Target, Regulatory protein RecX from Spirochaetota: MKIISIIPLKRGYSTIMDENGSMYRLSNKVISENNIDIGEIDRDIFLNIYHKAREKELLVLTSHYIERKERSEKQLTAYLLRKGFDHEEIKGILSKLKEKKFVDDDRYIREFIDHYKNTKLCSRFFTEQKILEKVGREKKDLCRQLIEENYSEDEELDVAKKLIEKKEITEVEEIHKMLASKGFSFKTIISITKNSKSNDYFV
Binder, starting design: SERRRFLYKLLRLHIFLEDMDEENSPEVRIMRRIFDVVIEAFNAGDSNAPVYFDNLQELVDKYKEDRDRER

RecX proteins are known as regulators of the recombinase RecA. The sequence shown may be one domain of the full protein. The structures described here and the verdicts on binding both come from computation; nothing was measured in the laboratory.

The site is a patch of helices and loops. Its greasy part is formed by the target's Leu59, Ile66, Ile93, Leu97 and Phe102. Around these lie many positive charges, including Lys52, Lys56, Lys96, Lys100 and Arg107, and a smaller acidic area at Glu67 and Glu70.

The starting binder met this patch mainly with its first helix. Leu10 and Leu11 sat against the target's Phe102, and Ile15 against its Leu59. Asp19 paired with the target's Lys56. From the second helix, Asp36 paired with the target's Lys100, Ile39 lay against Lys100 and Phe102, and the side chain of Asn43 hydrogen-bonded to the backbone of Lys100. In each round, mutations were made to the running best, which at first was this starting design.

## Round 1: Leu7Arg

With Leu7Arg, on the first helix, the binder was predicted to hold the target much more firmly. The mutation was carried forward. Leu7 had made only slight contact with the target's Lys101, Phe102 and Arg107. Arg7 formed a salt bridge with the target's Glu70 and lay against Phe102 and Arg107, although its charge matched that of Arg107. The likely gain was the attraction to Glu70, which seems to have outweighed that repulsion.

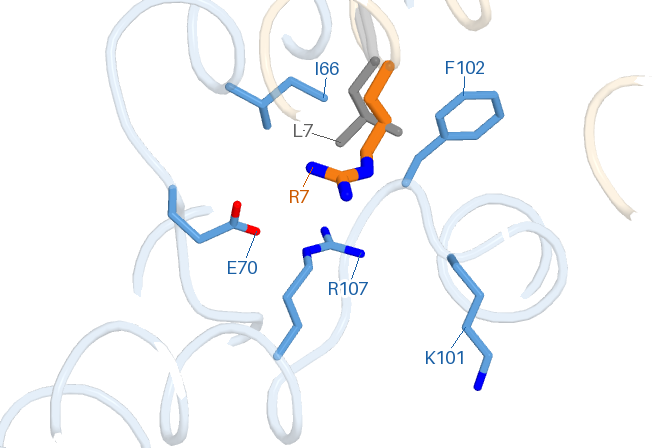
Close-up of Leu7Arg, with the old side chain in gray, the new one in orange and the target's Ile66, Glu70, Lys101, Phe102 and Arg107 in blue. In every panel, a dashed line is a polar contact in that particular model; only those that persist from model to model count as bonds in the text.

## Round 2: Arg7Glu

Grafting Arg7Glu onto the running best was predicted to loosen its grip on the target greatly, so Arg7 stayed. Arg7 had been paired with the target's Glu70 and packed against Phe102 and Arg107. The model gave no reliable placement for Glu7, so its contacts cannot be read. A plausible reason is charge: a glutamate here would repel Glu70 where the arginine had attracted it.

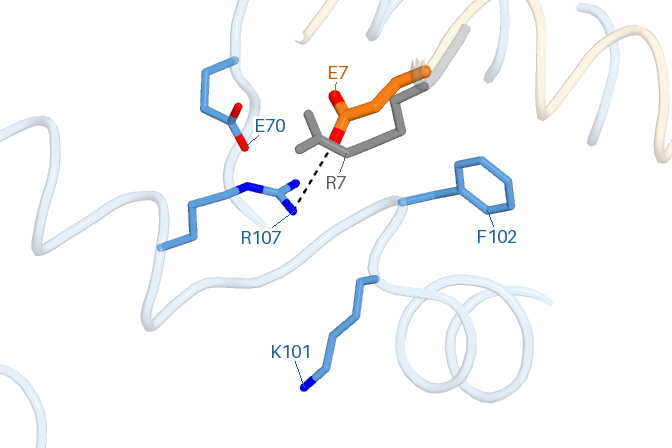
Close-up of Arg7Glu with the target's Glu70, Lys101, Phe102 and Arg107.

## Round 3: Leu10Val + Ile15Thr + Asp36Glu

The binder was altered by Leu10Val, Ile15Thr and Asp36Glu together. Its grip on the target was thereby much loosened, according to the prediction, and all three were dropped. Leu10 had rested on the target's Phe102, Ile15 on Lys56, Leu59 and Val60, and Asp36 had paired with Lys100. None of the replacements was placed with confidence. Valine and threonine offer less greasy surface than the residues they replaced, which may have mattered, but the round cannot say which mutation did the harm.

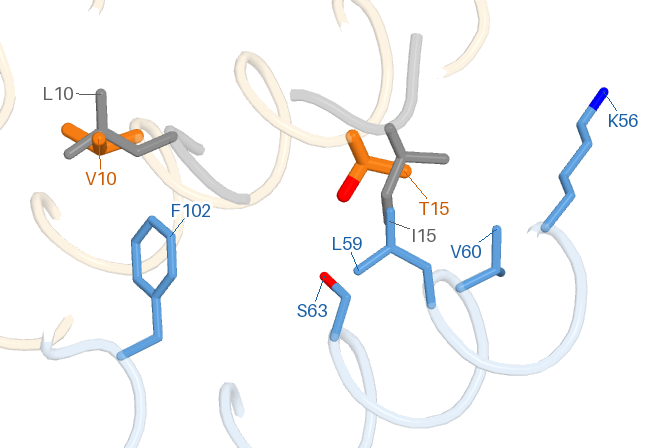
Close-up of Ile15Thr and Leu10Val with the target's Lys56, Leu59, Val60, Ser63 and Phe102.

## Round 4: Asp36Met

After Asp36Met, on the second helix, the binder was predicted to hold on to the target far more loosely than the running best did. Asp36 was kept. It had formed a salt bridge with the target's Lys100. Met36 still lay against Lys100 but had no charge to offer it. The loss of that charge pairing is the likeliest explanation.

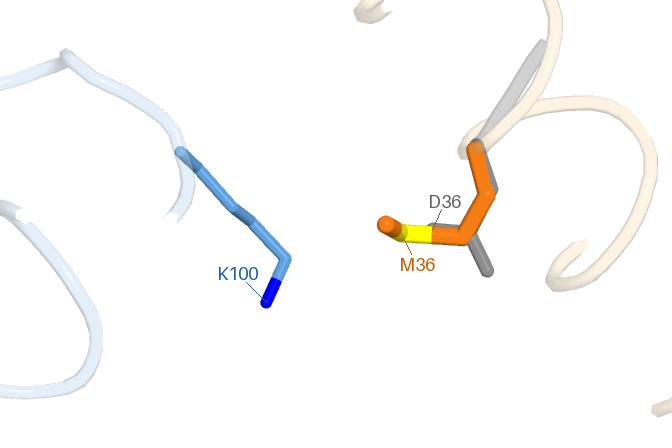
Close-up of Asp36Met with the target's Lys100.

## Round 5: Leu11Phe + Arg12Tyr

With Leu11Phe and Arg12Tyr, the binder was predicted to hold the target much less firmly, and neither was kept. Leu11 had packed against the target's Ser63 and Phe102; Phe11 reached further, to Leu59, Thr62, Ile66 and Leu97 as well. Arg12 had made only light contact with Ser63 and His64, and Tyr12 had no lasting contact at all. Meanwhile the binder's Leu10 lost its packing on Phe102, and Ile39 lost its packing on Lys100. The larger ring at position 11 may have disturbed these neighbors, though the two mutations were not separated.

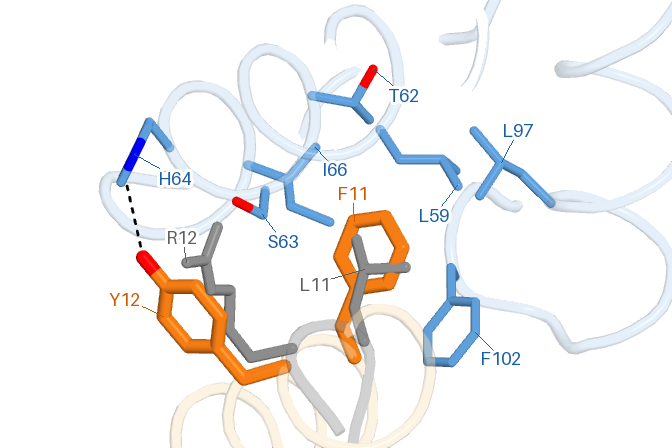
Close-up of Leu11Phe and Arg12Tyr with the target's Leu59, Thr62, Ser63, His64, Ile66, Leu97 and Phe102.

## Round 6: Leu10Ile

Grafting Leu10Ile onto the running best was predicted to loosen its grip on the target greatly. Leu10 therefore remained, packed against the target's Phe102. Ile10 had no trustworthy placement, so the contacts do not explain the result. Isoleucine is as greasy as leucine and the same size, but it branches at a different point. That suggests, without proving, that shape matters here as well as greasiness.

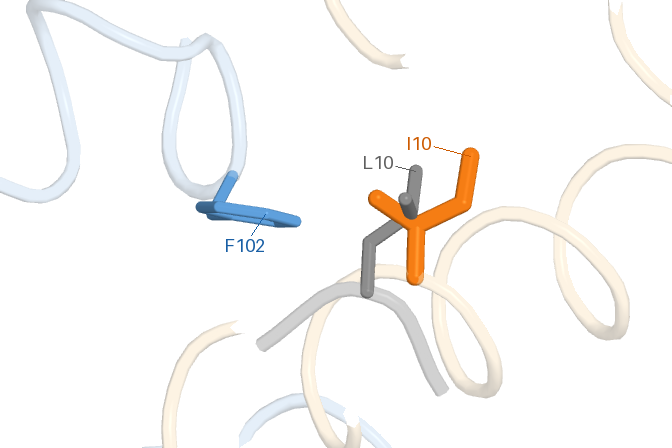
Close-up of Leu10Ile with the target's Phe102.

## Round 7: Ile15Ser

The binder was altered by Ile15Ser. Its grip on the target was thereby much loosened in the prediction, and the mutation was discarded. Ile15 had covered the target's Lys56, Leu59 and Val60. Ser15 could not be placed confidently. Serine is small and polar, so it probably gave up the greasy contact that isoleucine had supplied.

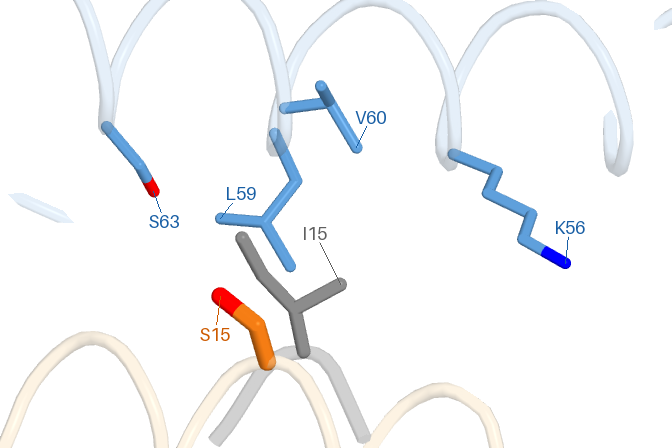
Close-up of Ile15Ser with the target's Lys56, Leu59, Val60 and Ser63.

## Round 8: Arg4Ala + Leu11His

After Arg4Ala and Leu11His, the binder was predicted to hold on to the target far more loosely than the running best did. Both were set aside. The side chain of Arg4 had hydrogen-bonded to the backbone of the target's Glu67 and packed on Lys69, while Leu11 had packed on Ser63 and Phe102. Neither new residue had a dependable position. Alanine is too short to replace arginine's reach, and histidine is more polar than leucine; either change could have contributed.

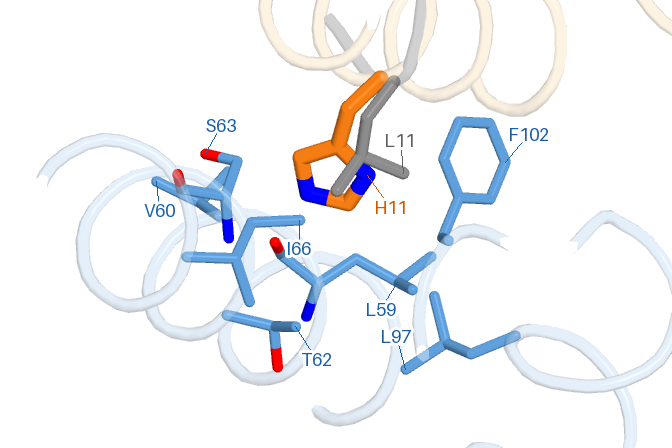
Close-up of Leu11His, laid onto the earlier design's pose, with the target's Leu59, Val60, Thr62, Ser63, Ile66, Leu97 and Phe102.

## Round 9: Leu11Tyr

With Leu11Tyr, the binder was predicted to hold the target much less firmly, and Leu11 was retained. Yet Tyr11 touched more of the target than Leu11 had: it packed on Thr62, Ser63, Ile66, Leu97 and Phe102, and its side chain hydrogen-bonded to the backbone of Leu59. The binder's Tyr8 also gained a hydrogen bond to Glu67. Against this, Ile15 lost its contact with Val60, and Ile39 its contact with Lys100. These modest losses do not account for so large a drop.

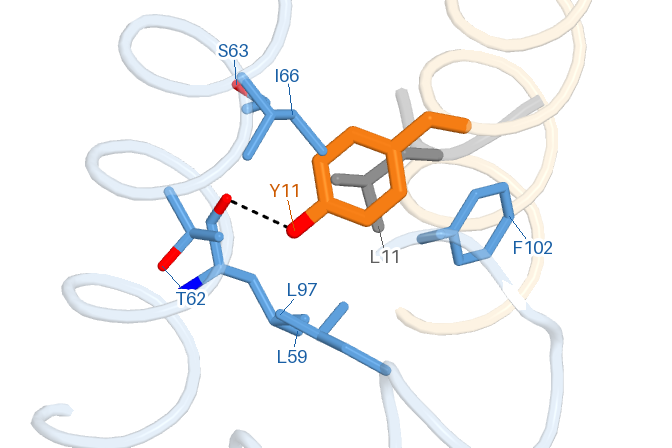
Close-up of Leu11Tyr with the target's Leu59, Thr62, Ser63, Ile66, Leu97 and Phe102.

## Round 10: Arg4Trp + Leu10Tyr

Grafting Arg4Trp and Leu10Tyr onto the running best was predicted to loosen its grip on the target greatly, and neither was adopted. Arg4 had held the backbone of the target's Glu67 and packed on Lys69; Leu10 had packed on Phe102. Both new side chains lacked a reliable placement. Tryptophan has no positive charge to offer this partly acidic area, which may be one cause, but the effects of the two mutations cannot be told apart.

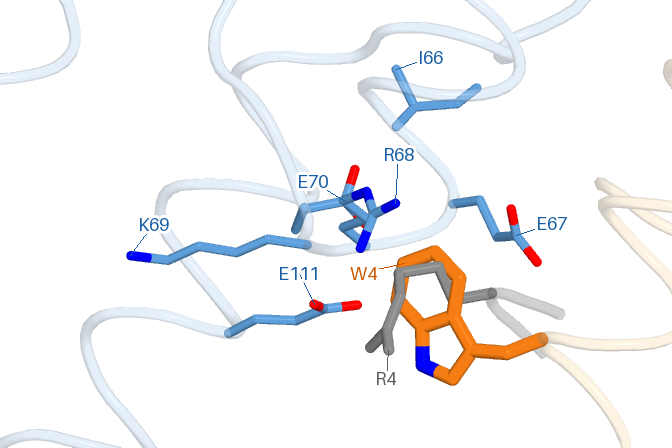
Close-up of Arg4Trp, laid onto the earlier design's pose, with the target's Ile66, Glu67, Arg68, Lys69, Glu70 and Glu111.

## Round 11: Asp19Lys

The binder was altered by Asp19Lys, near the end of its first helix. Its grip on the target was thereby loosened, by the model's estimate, and Asp19 was kept. Asp19 had packed on the target's Lys56 and formed a salt bridge with it. Lys19 made only passing contact with Lys56 and Val60. The simplest reading is that a positive charge replaced a negative one beside a lysine, turning attraction into repulsion. A new salt bridge between the binder's Arg12 and the target's Glu67 did not make up for it.

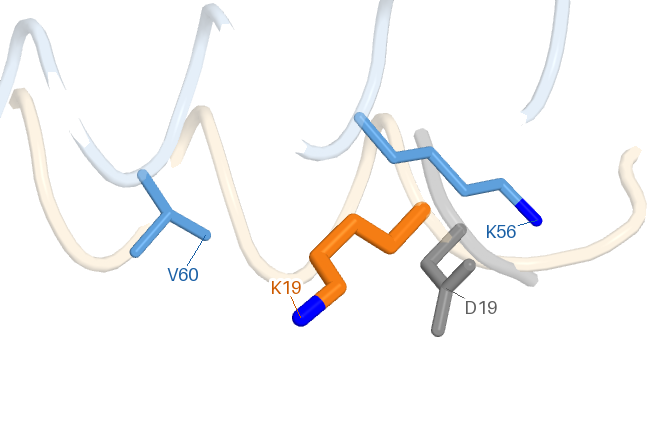
Close-up of Asp19Lys with the target's Lys56 and Val60.

## Round 12: Tyr8Met

After Tyr8Met, the binder was predicted to hold on to the target more tightly than the running best did, and Met8 was carried forward. Tyr8 had packed on the target's Ser63 and Glu67. Met8 kept Glu67 but exchanged Ser63 for the greasy Ile66, a partner that probably suits methionine better. Elsewhere, the binder's Arg4 gained a hydrogen bond to the backbone of Ile66 and Arg12 a salt bridge with Glu67, while Arg7 lost its salt bridge with Glu70.

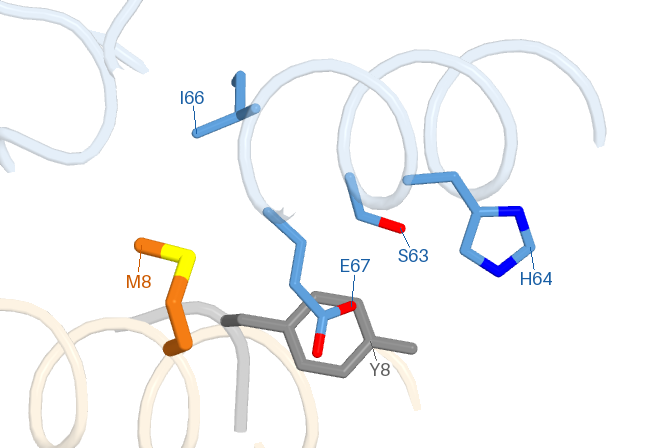
Close-up of Tyr8Met with the target's Ser63, His64, Ile66 and Glu67.

## Round 13: Ile15Gln

With Ile15Gln, the binder was predicted to hold the target less firmly, so Ile15 stayed in place. Ile15 had packed on the target's Leu59 and Ser63. Gln15 still packed on Leu59, touched Val60 and gained a hydrogen bond to Ser63, but the salt bridge between the binder's Asp19 and the target's Lys56 disappeared. A polar side chain was probably a poorer match for the greasy surface at Leu59, even with the added hydrogen bond.

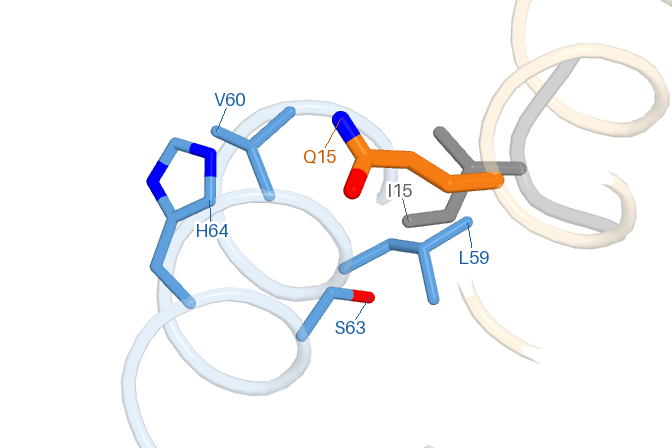
Close-up of Ile15Gln with the target's Leu59, Val60, Ser63 and His64.

## Round 14: Arg7Gln + Leu11Trp + His14Phe

Grafting Arg7Gln, Leu11Trp and His14Phe onto the running best was predicted to loosen its grip on the target, and all three were dropped. Gln7 kept the contact with the target's Phe102 and hydrogen-bonded to the backbone of Lys101, but no longer packed on Arg107. Trp11 added contacts with Ile66 and Leu97 and a hydrogen bond to Ser63. Phe14 packed on Lys100 and Phe102, just as His14 had. The binder's Arg4, however, lost its hold on the backbone of Glu67 and its packing on Lys69, and ended up near the like-charged Arg107. That shift may explain the result, but no single mutation can be blamed.

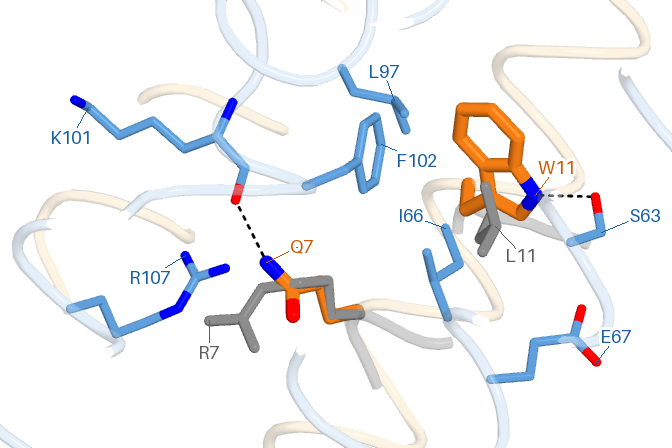
Close-up of Leu11Trp and Arg7Gln with the target's Ser63, Ile66, Glu67, Leu97, Lys101, Phe102 and Arg107.

## Round 15: Leu11Phe + His14Phe + Asp21Arg

The binder was altered by Leu11Phe, His14Phe and Asp21Arg. Its grip on the target was thereby tightened, in the model's judgment, and all three were carried forward. Phe11 added Leu59, Thr62, Ile66 and Leu97 to the contacts Leu11 had made with Ser63 and Phe102. Phe14 packed on Leu97 and Phe102, where His14 had met Lys100 and Phe102. Asp21 had made no lasting contact; Arg21 paired with the target's Glu55, though close to the like-charged Lys96. The two aromatic rings probably helped by covering more greasy surface, but the share owed to each mutation is unknown.

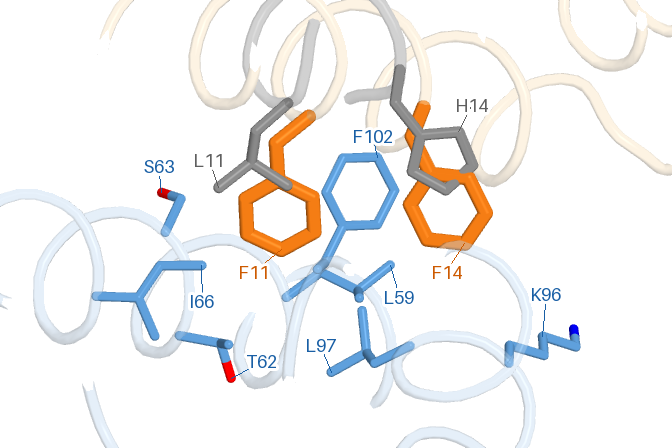
Close-up of Leu11Phe and His14Phe with the target's Leu59, Thr62, Ser63, Ile66, Lys96, Leu97 and Phe102.

## Round 16: Asp19Tyr + Arg21Gln

After Asp19Tyr and Arg21Gln, the binder was predicted to hold on to the target more tightly than the running best did, and both were carried forward. Asp19 had formed a salt bridge with the target's Lys56 and, through its own backbone, a hydrogen bond to Lys52. Tyr19 gave these up but packed on both Lys56 and Leu59. Gln21 lost the salt bridge to Glu55 and also the like charge near Lys96, which it only grazed. Tyrosine's larger, aromatic surface may have repaid the lost charge pairing, though the two mutations were not tested apart.

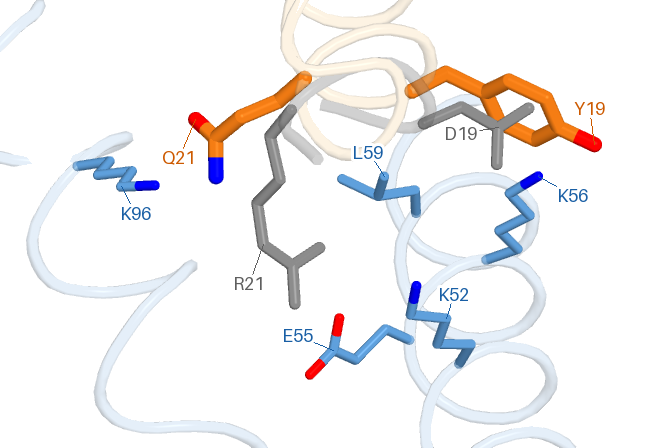
Close-up of Asp19Tyr and Arg21Gln with the target's Lys52, Glu55, Lys56, Leu59 and Lys96.

## The overall best

The design from Round 16 was the overall best, and it was predicted to bind far better than the starting design. It carried Leu7Arg, Tyr8Met, Leu11Phe, His14Phe, Asp19Tyr and Asp21Gln.

Overall best design: SERRRFRMKLFRLFIFLEYMQEENSPEVRIMRRIFDVVIEAFNAGDSNAPVYFDNLQELVDKYKEDRDRER

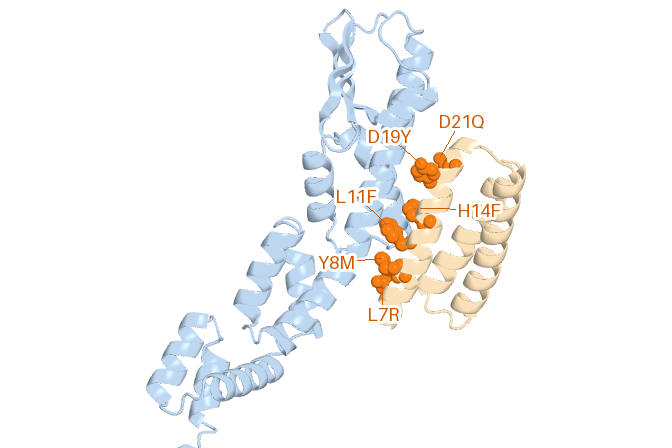
The whole final complex, with the target in pale blue, the binder in pale orange and the side chains that differ from the start as orange spheres.

## What this target wants from a binder

The predictions favored a first helix with a greasy face flanked by well-placed charges. Position 10 called for leucine: isoleucine alone was far worse, and valine and tyrosine failed in combinations. Position 15 called for isoleucine, since serine and glutamine each weakened the predicted grip. Methionine was favored over tyrosine at position 8.

Position 11 needs more caution. Tyrosine alone was far worse than leucine, while phenylalanine appeared in one losing combination and one winning one. Phenylalanine at position 14 also had a mixed record, so both aromatics are best treated as dependent on their surroundings.

Among the charges, arginine at position 7 had the clearest support, as glutamate there was far worse. Arginine at position 4 reached the acidic area around the target's Glu67 and Glu70, but its replacements were tested only alongside other mutations. On the second helix, aspartate at position 36 was favored for its pairing with the target's Lys100. At position 19, lysine was to be avoided beside the target's Lys56, and tyrosine did well together with glutamine at position 21.

The predictions also warned against counting contacts alone: Tyr11 touched more of the target and still fared far worse.